Fitting a helical minibinder to a surface of strands and loops

A surface built from strands and loops poses a mixed chemical problem. A binder must cover greasy side chains while finding partners for the backbone groups and charges beside them, since burying an unpaired polar group costs energy. Here that surface belongs to NADPH-dependent 7-cyano-7-deazaguanine reductase from an Elusimicrobiota bacterium.

The target sequence is: MKSRIYTDKHAVGGLKEKLPVIEVFPNQYPNYEIKVEMPEFTSICPRTGLPDFGVISIRYIPKDWVAELKALKLYLNGYRNMGIFQENATNRILRDFTAAVGPVFCEVVGDFAARGGLTTKVTARYGQEPSLGIHNGQLLSKKS

The starting binder has 64 residues: GQEEELAEQIRDVLEQGKRDPKYAKSFFRQMVRYGKQIKNKKLKRIFEKLFKKYAKEINKYLNQ

A model of the two together, with the target as the first chain:
């Protein structure tokens, strides 16, 4: 009888592998959002050894720090040869990014190419996104 | 194996490309870029074989 729990070493692949540091610089302004997109994100499917291709979007509201883009690109490119499931890659990016940047809010979306007839879109979030209807954004964006 | 999995993926992307050519172009561009950096000889041969097999269809998207 086969276990209902997938226990292969691939399930935890890439969670602890060392990656380049996400450097930051001091944030100078309140109450704004940054969206960074990497349209050609690549990692390796642990089960097949084939590349997983996708788009990684990072949307965040900075507090004290802003991610330095060259460092962030090097960090994201660090996944290129890493055996990691798409869900784990997206969540690790969120965890590493938020640890380095300390944002008010962060959302990482991994939008991955089809594999086996299925497309996968993974959304991971940290913190509280100010509500869109936070009293019509325009008037209440300083509701910080 | 890997060859069968990659062939299936290429065919899926070609089919989706009929409705979303930008998606197919992006995928095949990434596939070409990845294929150039492959160090594993077995995997590299698989990529080269399938690129050759589907060359006309893939290049249709890459040349847009």
């Amino acid at each position: 009888m086969k276990s209902r729990i997938y226990t292969d070493k691939h399930a935890v692949g890439g969670l602890k592998e060392k990656l380049p540091v996400i450097e930051v610089f001091p944030n100078q302004y309140p109450n704004y959002e940054i969206k960074v997109e990497m349209p050609e994100f690549t990692s390796i499917c642990p089960r097949t050894g084939l590349p997983d291709f996708g788009v990684i979007s990072i949307r965040y509201i900075p507090k004290d720090w802003v991610a330095e883009l060259k460092a962030l690109k090097l960090y994201l490119n660090g996944y290129r040869n890493m055996g990691i499931f798409q869900e784990n890659a997206t969540n690790r990016i969120l965890r590493d990014f938020t640890a380095a940047v300390g944002p008010v809010f962060c959302e990482v979306v991994g939008d991955f190419a089809a594999r086996g007839g299925l497309t996968t879109k993974v959304t991971a979030r940290y913190g509280q996104e100010p509500s869109l209807g936070i009293h019509n954004g325009q008037l209440l964006s300083k509701k910080s | 194996g890997q060859e069968e999995e990659l062939a299936e993926q290429i065919r899926d992307v070609l089919e989706q490309g009929k409705r979303d050519p930008k998606y197919a172009k992006s995928f095949f561009r990434q596939m070409v870029r990845y294929g150039k950096q492959i160090k594993n000889k077995k995997l590299k041969r698989i990529f080269e074989k399938l690129f050759k097999k589907y060359a006309k269809e893939i290049n249709k998207y890459l040349n847009q």

Every structure and binding outcome here is computed, with no experimental measurement behind it.

At the start, binder helix 1 touches target T48, L50 and the loop around A114. Helix 2 lies across target E40, F53 and A113, and helix 3 reaches target P51. Each mutant is compared with the working design, the best one so far, and its substitutions are carried forward only if it improves on that design.

Tell me, does L6Q compromise binding?

Prediction: Yes, binding is compromised. L6 in binder helix 1 rests against target L50, and with glutamine there the binder has no reliable placement. Losing a greasy contact might be responsible, but without a trustworthy structure that is a guess.

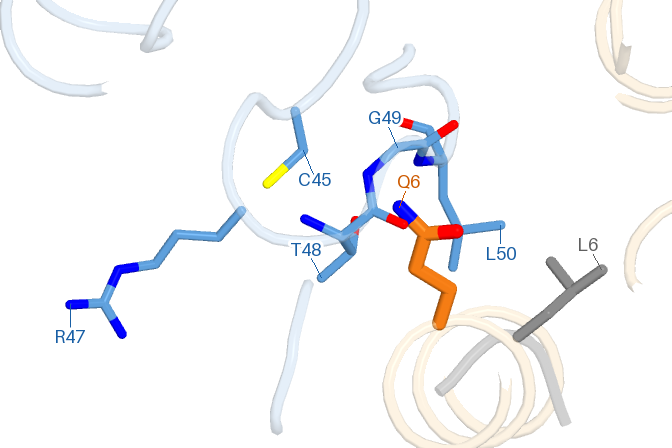
L6Q laid onto the earlier design's pose near target T48, G49 and L50, with the old side chain gray, the new one orange and target residues blue. Dashes in these pictures mark polar contacts in a single prediction; some don't hold up in repeat predictions, and the text doesn't count them.

Is binding gained or reduced with Q9Y and I38K?

Prediction: Neither; it is about unchanged. In helix 1, Q9 hydrogen-bonds to the backbone of target A114, whereas tyrosine bonds to the backbone of target P51 and leans on R115, possibly an even trade. Binder loop position 38 has no lasting target contact with either side chain.

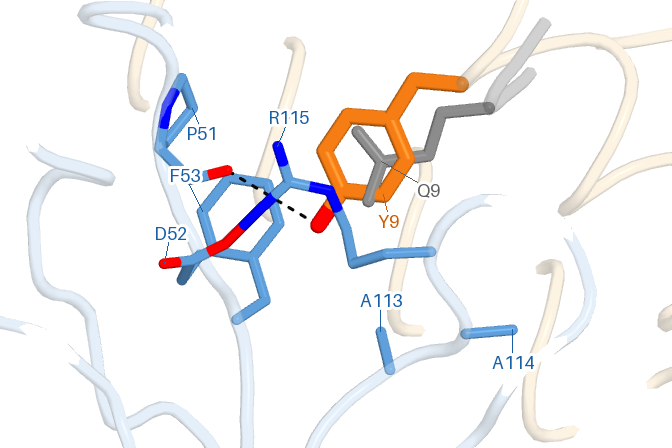
Q9Y beside target P51, A114 and R115.

If L6Q and I38T were made together, would binding to the target suffer?

Prediction: No, binding would improve. Q6 lies against target L50 as leucine does, and binder Q9 gains a hydrogen bond to target R115. Since L6Q alone fares worse, I38T appears to make the difference. It has no steady target contact, so its effect may be indirect, perhaps through the shape of its loop. Both substitutions enter the working design.

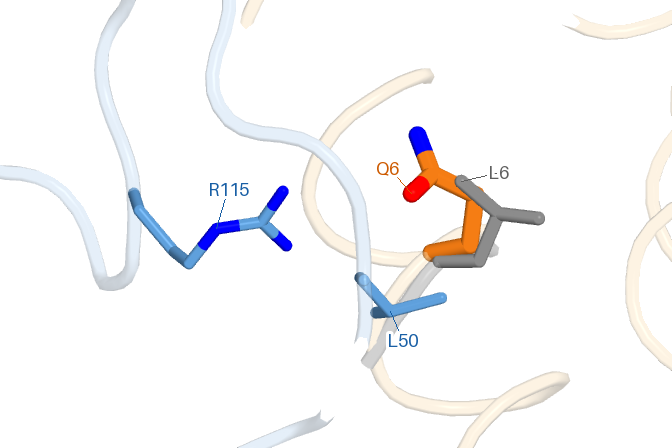
L6Q with target L50 and R115.

Claim: the mutant with Q16D and Q30R binds the target about as well as the working design. True or false?

Prediction: True, about equally. In helix 2, R30 keeps glutamine's packing against target E40 and F53 and adds hydrogen bonds to T42 and the backbone of P39, F41 and G54. However, binder M31 loses target F53, and position 16 loses its faint contacts. Gains and losses may cancel, and neither substitution is kept.

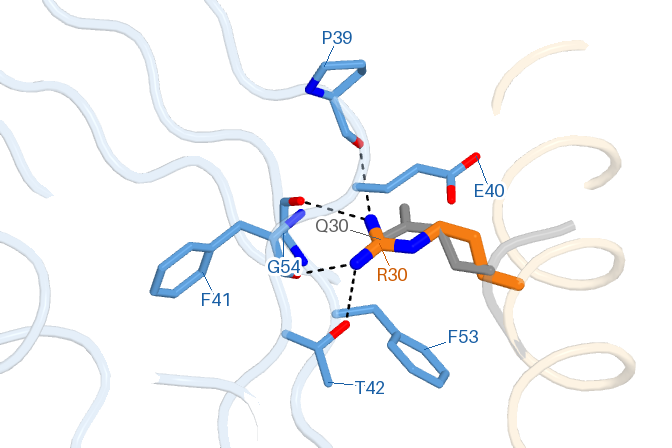
Q30R among target P39, E40, F41, T42, F53 and G54.

Does Q2N disrupt the binder's association with the target?

Prediction: Yes, severely. Q2, at the start of helix 1, hydrogen-bonds to the backbone of target T48 and touches L50. Asparagine offers the same amide on a chain one carbon shorter, so it may fail to reach, although the mutant yields no dependable pose to confirm this.

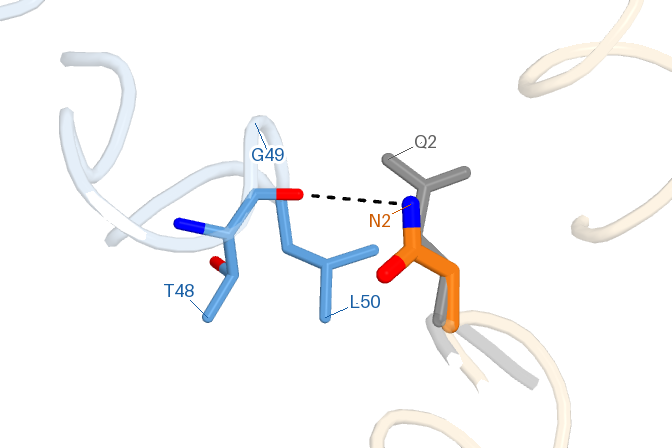
Q2N near target T48, G49 and L50.

Tell me, do Q16Y and Y34E compromise binding?

Prediction: Yes, binding is compromised. Y34 in helix 2 covers target T42, P51 and F53. Glutamate keeps the last two contacts and forms a salt bridge with target R80, while binder L43 gains target P51. These gains may be poor payment for an aromatic ring over a greasy patch, though Y16, which holds no steady contact, could also contribute.

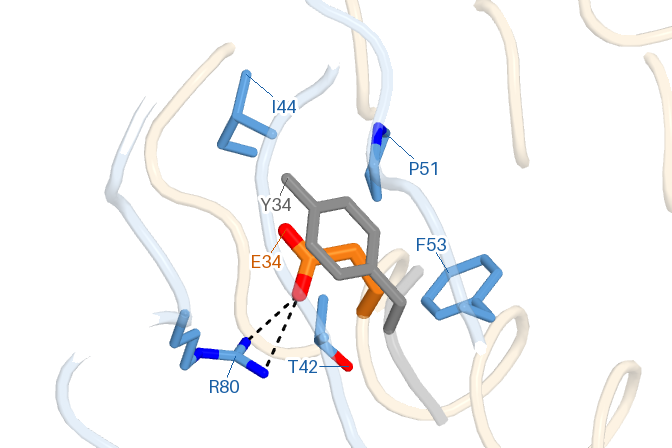
Y34E with target T42, P51, F53 and R80.

Is binding gained or reduced with F27K and F47Y?

Prediction: Reduced. F27 in helix 2 sits against target F53 and A113, whereas lysine only grazes the surface, and binder Y23 also loses its hold on target A113 and A114. In helix 3, either ring at position 47 meets target P51. The lost packing at 27 is the likelier cause, but this pair cannot prove it.

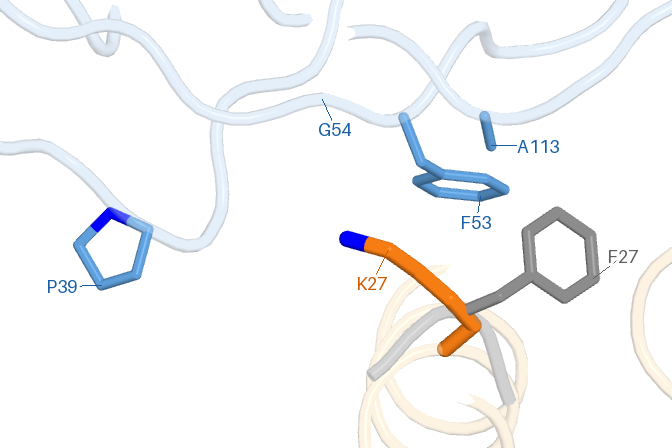
F27K near target P39, F53, G54 and A113.

If Q16N and L43F were made, would binding to the target suffer?

Prediction: Yes, binding would suffer. L43 in helix 3 only brushes the target, while phenylalanine presses against target L50 and P51. Binder Q6 leaves L50 and bonds to target R115, so the larger ring may displace an existing contact. N16 makes no lasting contact, and its share is unknown.

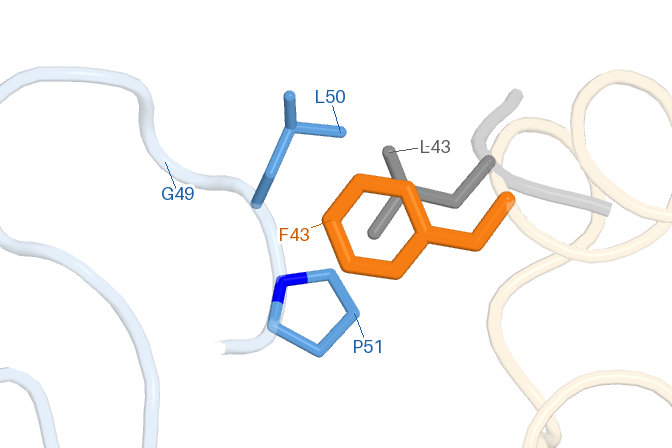
L43F beside target G49, L50 and P51.

Claim: the Y23R mutant and the working design bind the target about equally. True or false?

Prediction: False; the mutant binds better. Y23 in helix 2 contacts target A113 and A114. Arginine instead lies against target V55 and forms a salt bridge with D111, while binder D12 and Q16 gain backbone hydrogen bonds to target G116 and A114, respectively. The charge pair and these loop contacts plausibly outweigh binder Y34 losing target T42. Y23R is carried forward.

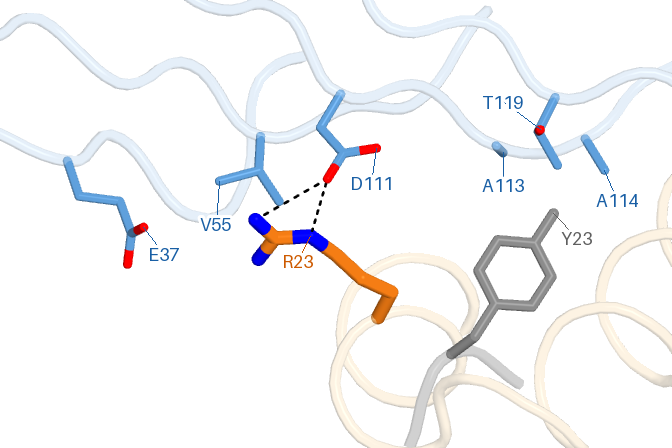
Y23R with target V55, D111, A113 and A114.

Do Q6L and Q30E disrupt the binder's association with the target?

Prediction: Yes, association is badly disrupted. Binder position 6 touches target L50 either way. In the current working design, Q30 hydrogen-bonds to the backbone of target P39, F41 and G54. Glutamate loses those bonds and puts a negative charge beside target E40. That probably costs more than its new salt bridge with target R80 returns, though Q6L may share the blame.

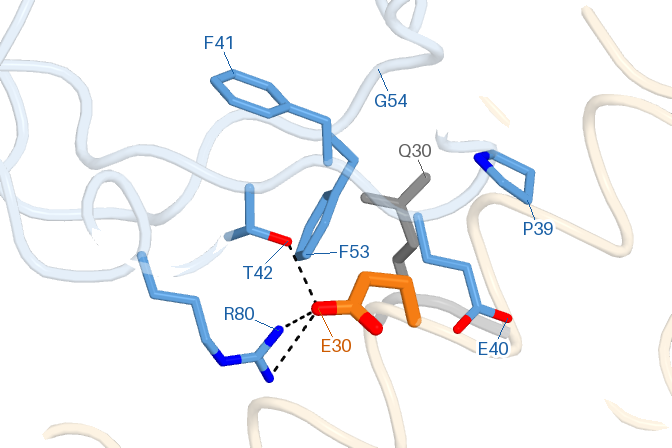
Q30E among target P39, E40, F41, G54 and R80.

Tell me, do S26K and F28L compromise binding?

Prediction: They don't; they strengthen it. In helix 2, S26 bonds to the backbone of target P39, whereas lysine rests on target V55, a contact its long hydrocarbon stem may suit. Binder Y34 regains target T42, although Q16, R23 and R29 of the binder each lose a contact. Position 28 has no steady target contact before or after. The credit cannot be divided, and both substitutions are kept.

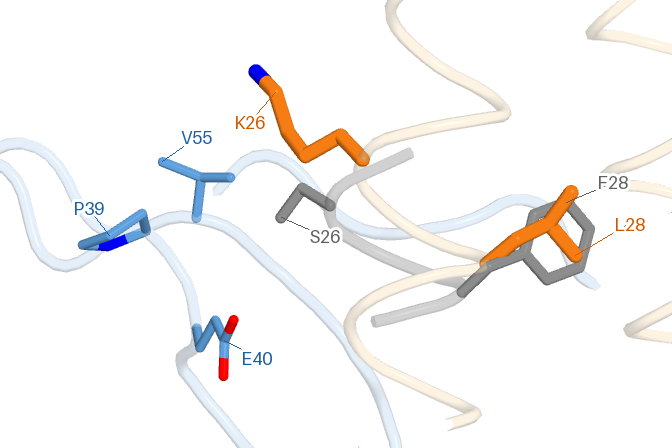
S26K and F28L with target P39, E40 and V55.

Is binding gained or reduced with R23F and R33K?

Prediction: Greatly reduced. Binder R23 pairs with target D111 and bonds to the backbone of F112. Phenylalanine can do neither and merely skims the target. Further along helix 2, K33 preserves arginine's packing and salt bridge with target E40, so the loss probably arises at position 23.

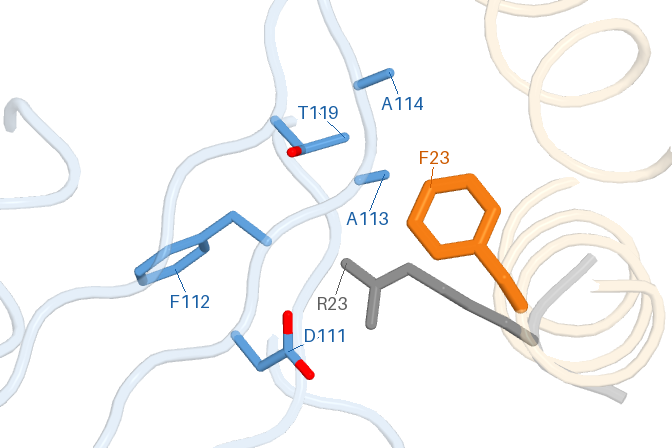
R23F near target D111, F112, A114 and T119.

If R33H were made, would binding to the target suffer?

Prediction: No, it would hold about steady. Histidine still lies against target E40 and replaces the salt bridge with a hydrogen bond, suggesting that a full positive charge is dispensable here. The working design keeps R33.

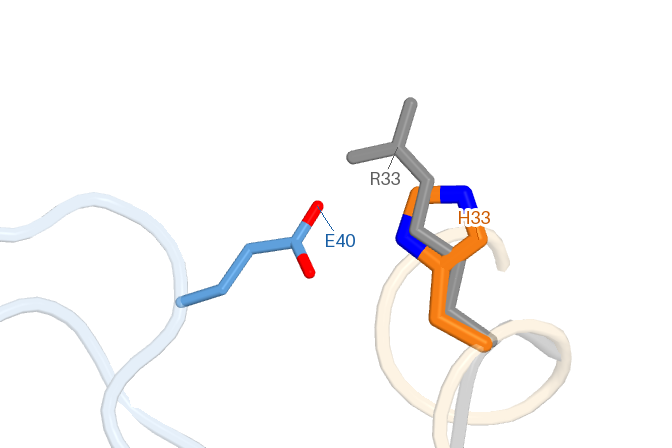
R33H beside target E40.

Claim: the R33N mutant and the working design bind the target about equally. True or false?

Prediction: True, about equally. Asparagine gives up both the packing and the salt bridge with target E40 but hydrogen-bonds to it. A polar partner seems to be enough. With no clear gain, R33 again stays.

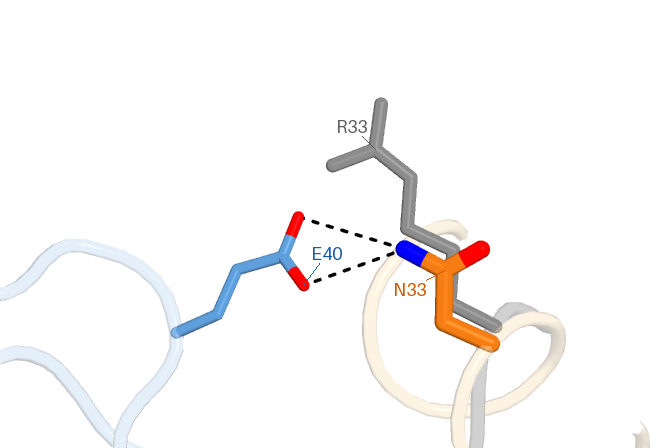
R33N beside target E40.

Does F47W disrupt the binder's association with the target?

Prediction: Yes, and by a wide margin. Both rings reach from helix 3 to target P51 and F53, while binder Q9 loses its hydrogen bond to target R115. The bulkier indole may shift the helices, but the contacts do not fully explain so large a drop.

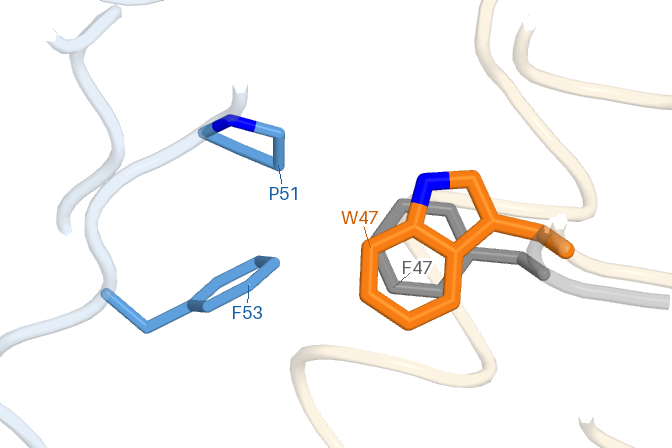
F47W against target P51 and F53.

Tell me, do E8S and Q30M compromise binding?

Prediction: They don't; they strengthen it. M30 keeps the packing against target E40 and F53 while giving up a hydrogen bond to the backbone of G54. Its flexible, nonpolar chain may suit the F53 ring. In helix 1, E8 scarcely reaches target G116 and serine has no steady contact. Either substitution could be responsible, and both join the working design.

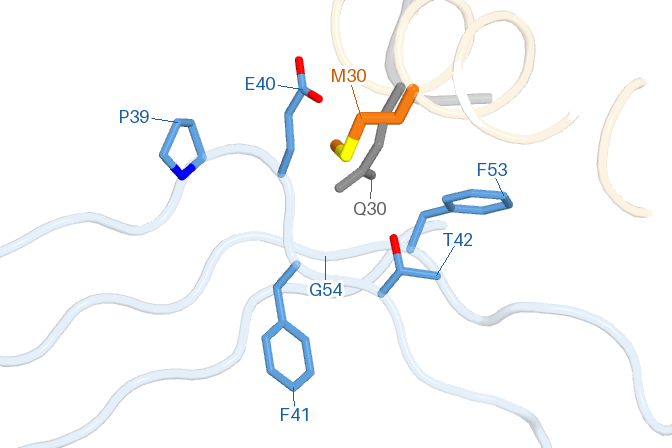
Q30M among target E40, F53 and G54.

Is binding gained or reduced with M30E and R33N?

Prediction: Sharply reduced. Binder E30 still lies against target E40 and F53, and N33 trades a salt bridge for a hydrogen bond to E40. R33N alone is about neutral in the previous working design, which points to M30E. A carboxylate between an acid and an aromatic ring is probably costly, perhaps more so without arginine nearby.

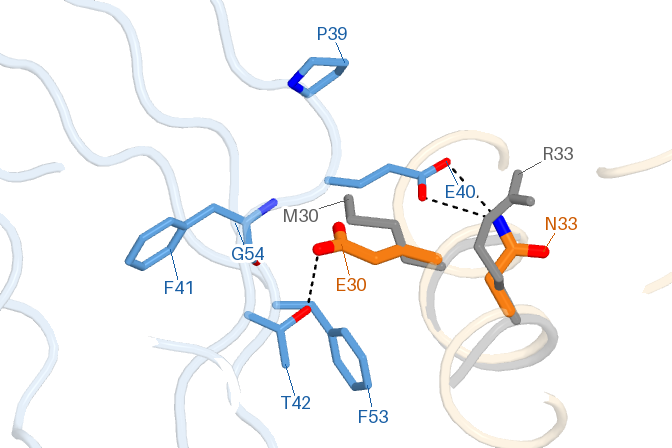
M30E and R33N with target E40, T42 and F53.

If Q6L and F27Y were made, would binding to the target suffer?

Prediction: Yes, binding would suffer greatly. Binder L6 keeps the contact with target L50. Y27 gains a hydrogen bond to the backbone of target D111 but stops touching F112. Binder Q9, Q16 and R23 lose their bonds to target A114, T119 and F112, respectively, although Q9 and D12 find new contacts. The added hydroxyl may unsettle this network, but its effect cannot be separated from that of Q6L.

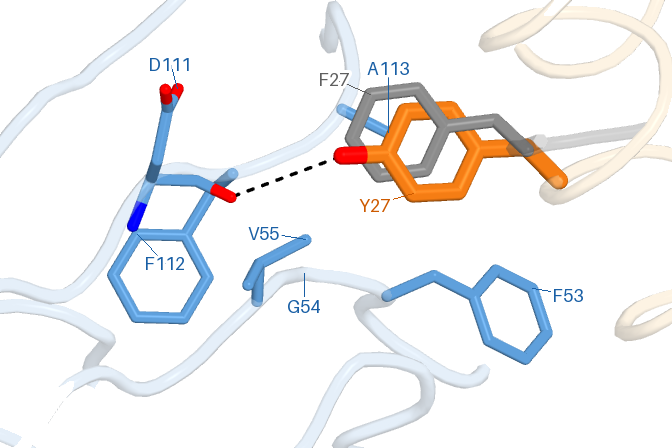
F27Y among target F53, D111, F112 and A113.

The best design overall carries L6Q, E8S, Y23R, S26K, F28L, Q30M and I38T. It is predicted to bind far better than the start, and its interface is modelled with confidence.

Its sequence is: GQEEEQASQIRDVLEQGKRDPKRAKKFLRMMVRYGKQTKNKKLKRIFEKLFKKYAKEINKYLNQ

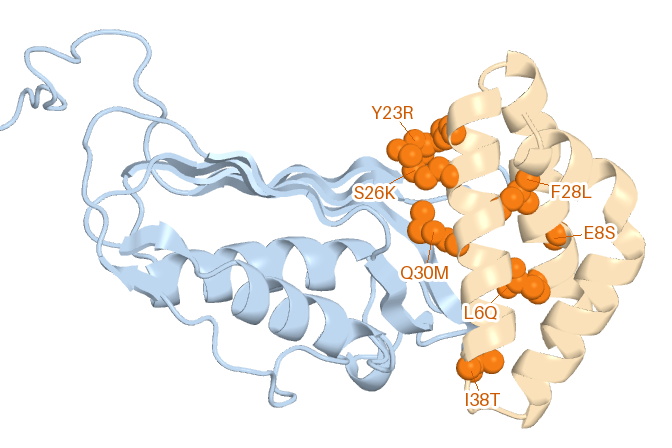
The whole final complex, with the target pale blue, the binder pale orange and side chains that differ from the start as orange spheres.

For this target, the predictions favor a largely nonpolar cover over target P51 and F53, supplied by binder F27, M30, M31, Y34 and F47. Around it they favor long polar side chains: R23 pairing with target D111, K26 lying on target V55, Q2 reaching the backbone of target T48, and Q6 on target L50 when accompanied by binder T38. Binder Q9, D12 and Q16 hydrogen-bond to the target loop from A114 to T119, and binder Q37 to target R80. Position 33 is more forgiving, with arginine, histidine or asparagine each serving as a partner for target E40.

The predictions disfavor shortening Q2 or enlarging F47 to tryptophan. On the less certain evidence of paired substitutions, they also disfavor glutamate at binder position 30 or 34, lysine or tyrosine at 27, and phenylalanine at 23 or 43. An added contact is no guarantee of better predicted binding, so weigh each one against the contacts it displaces.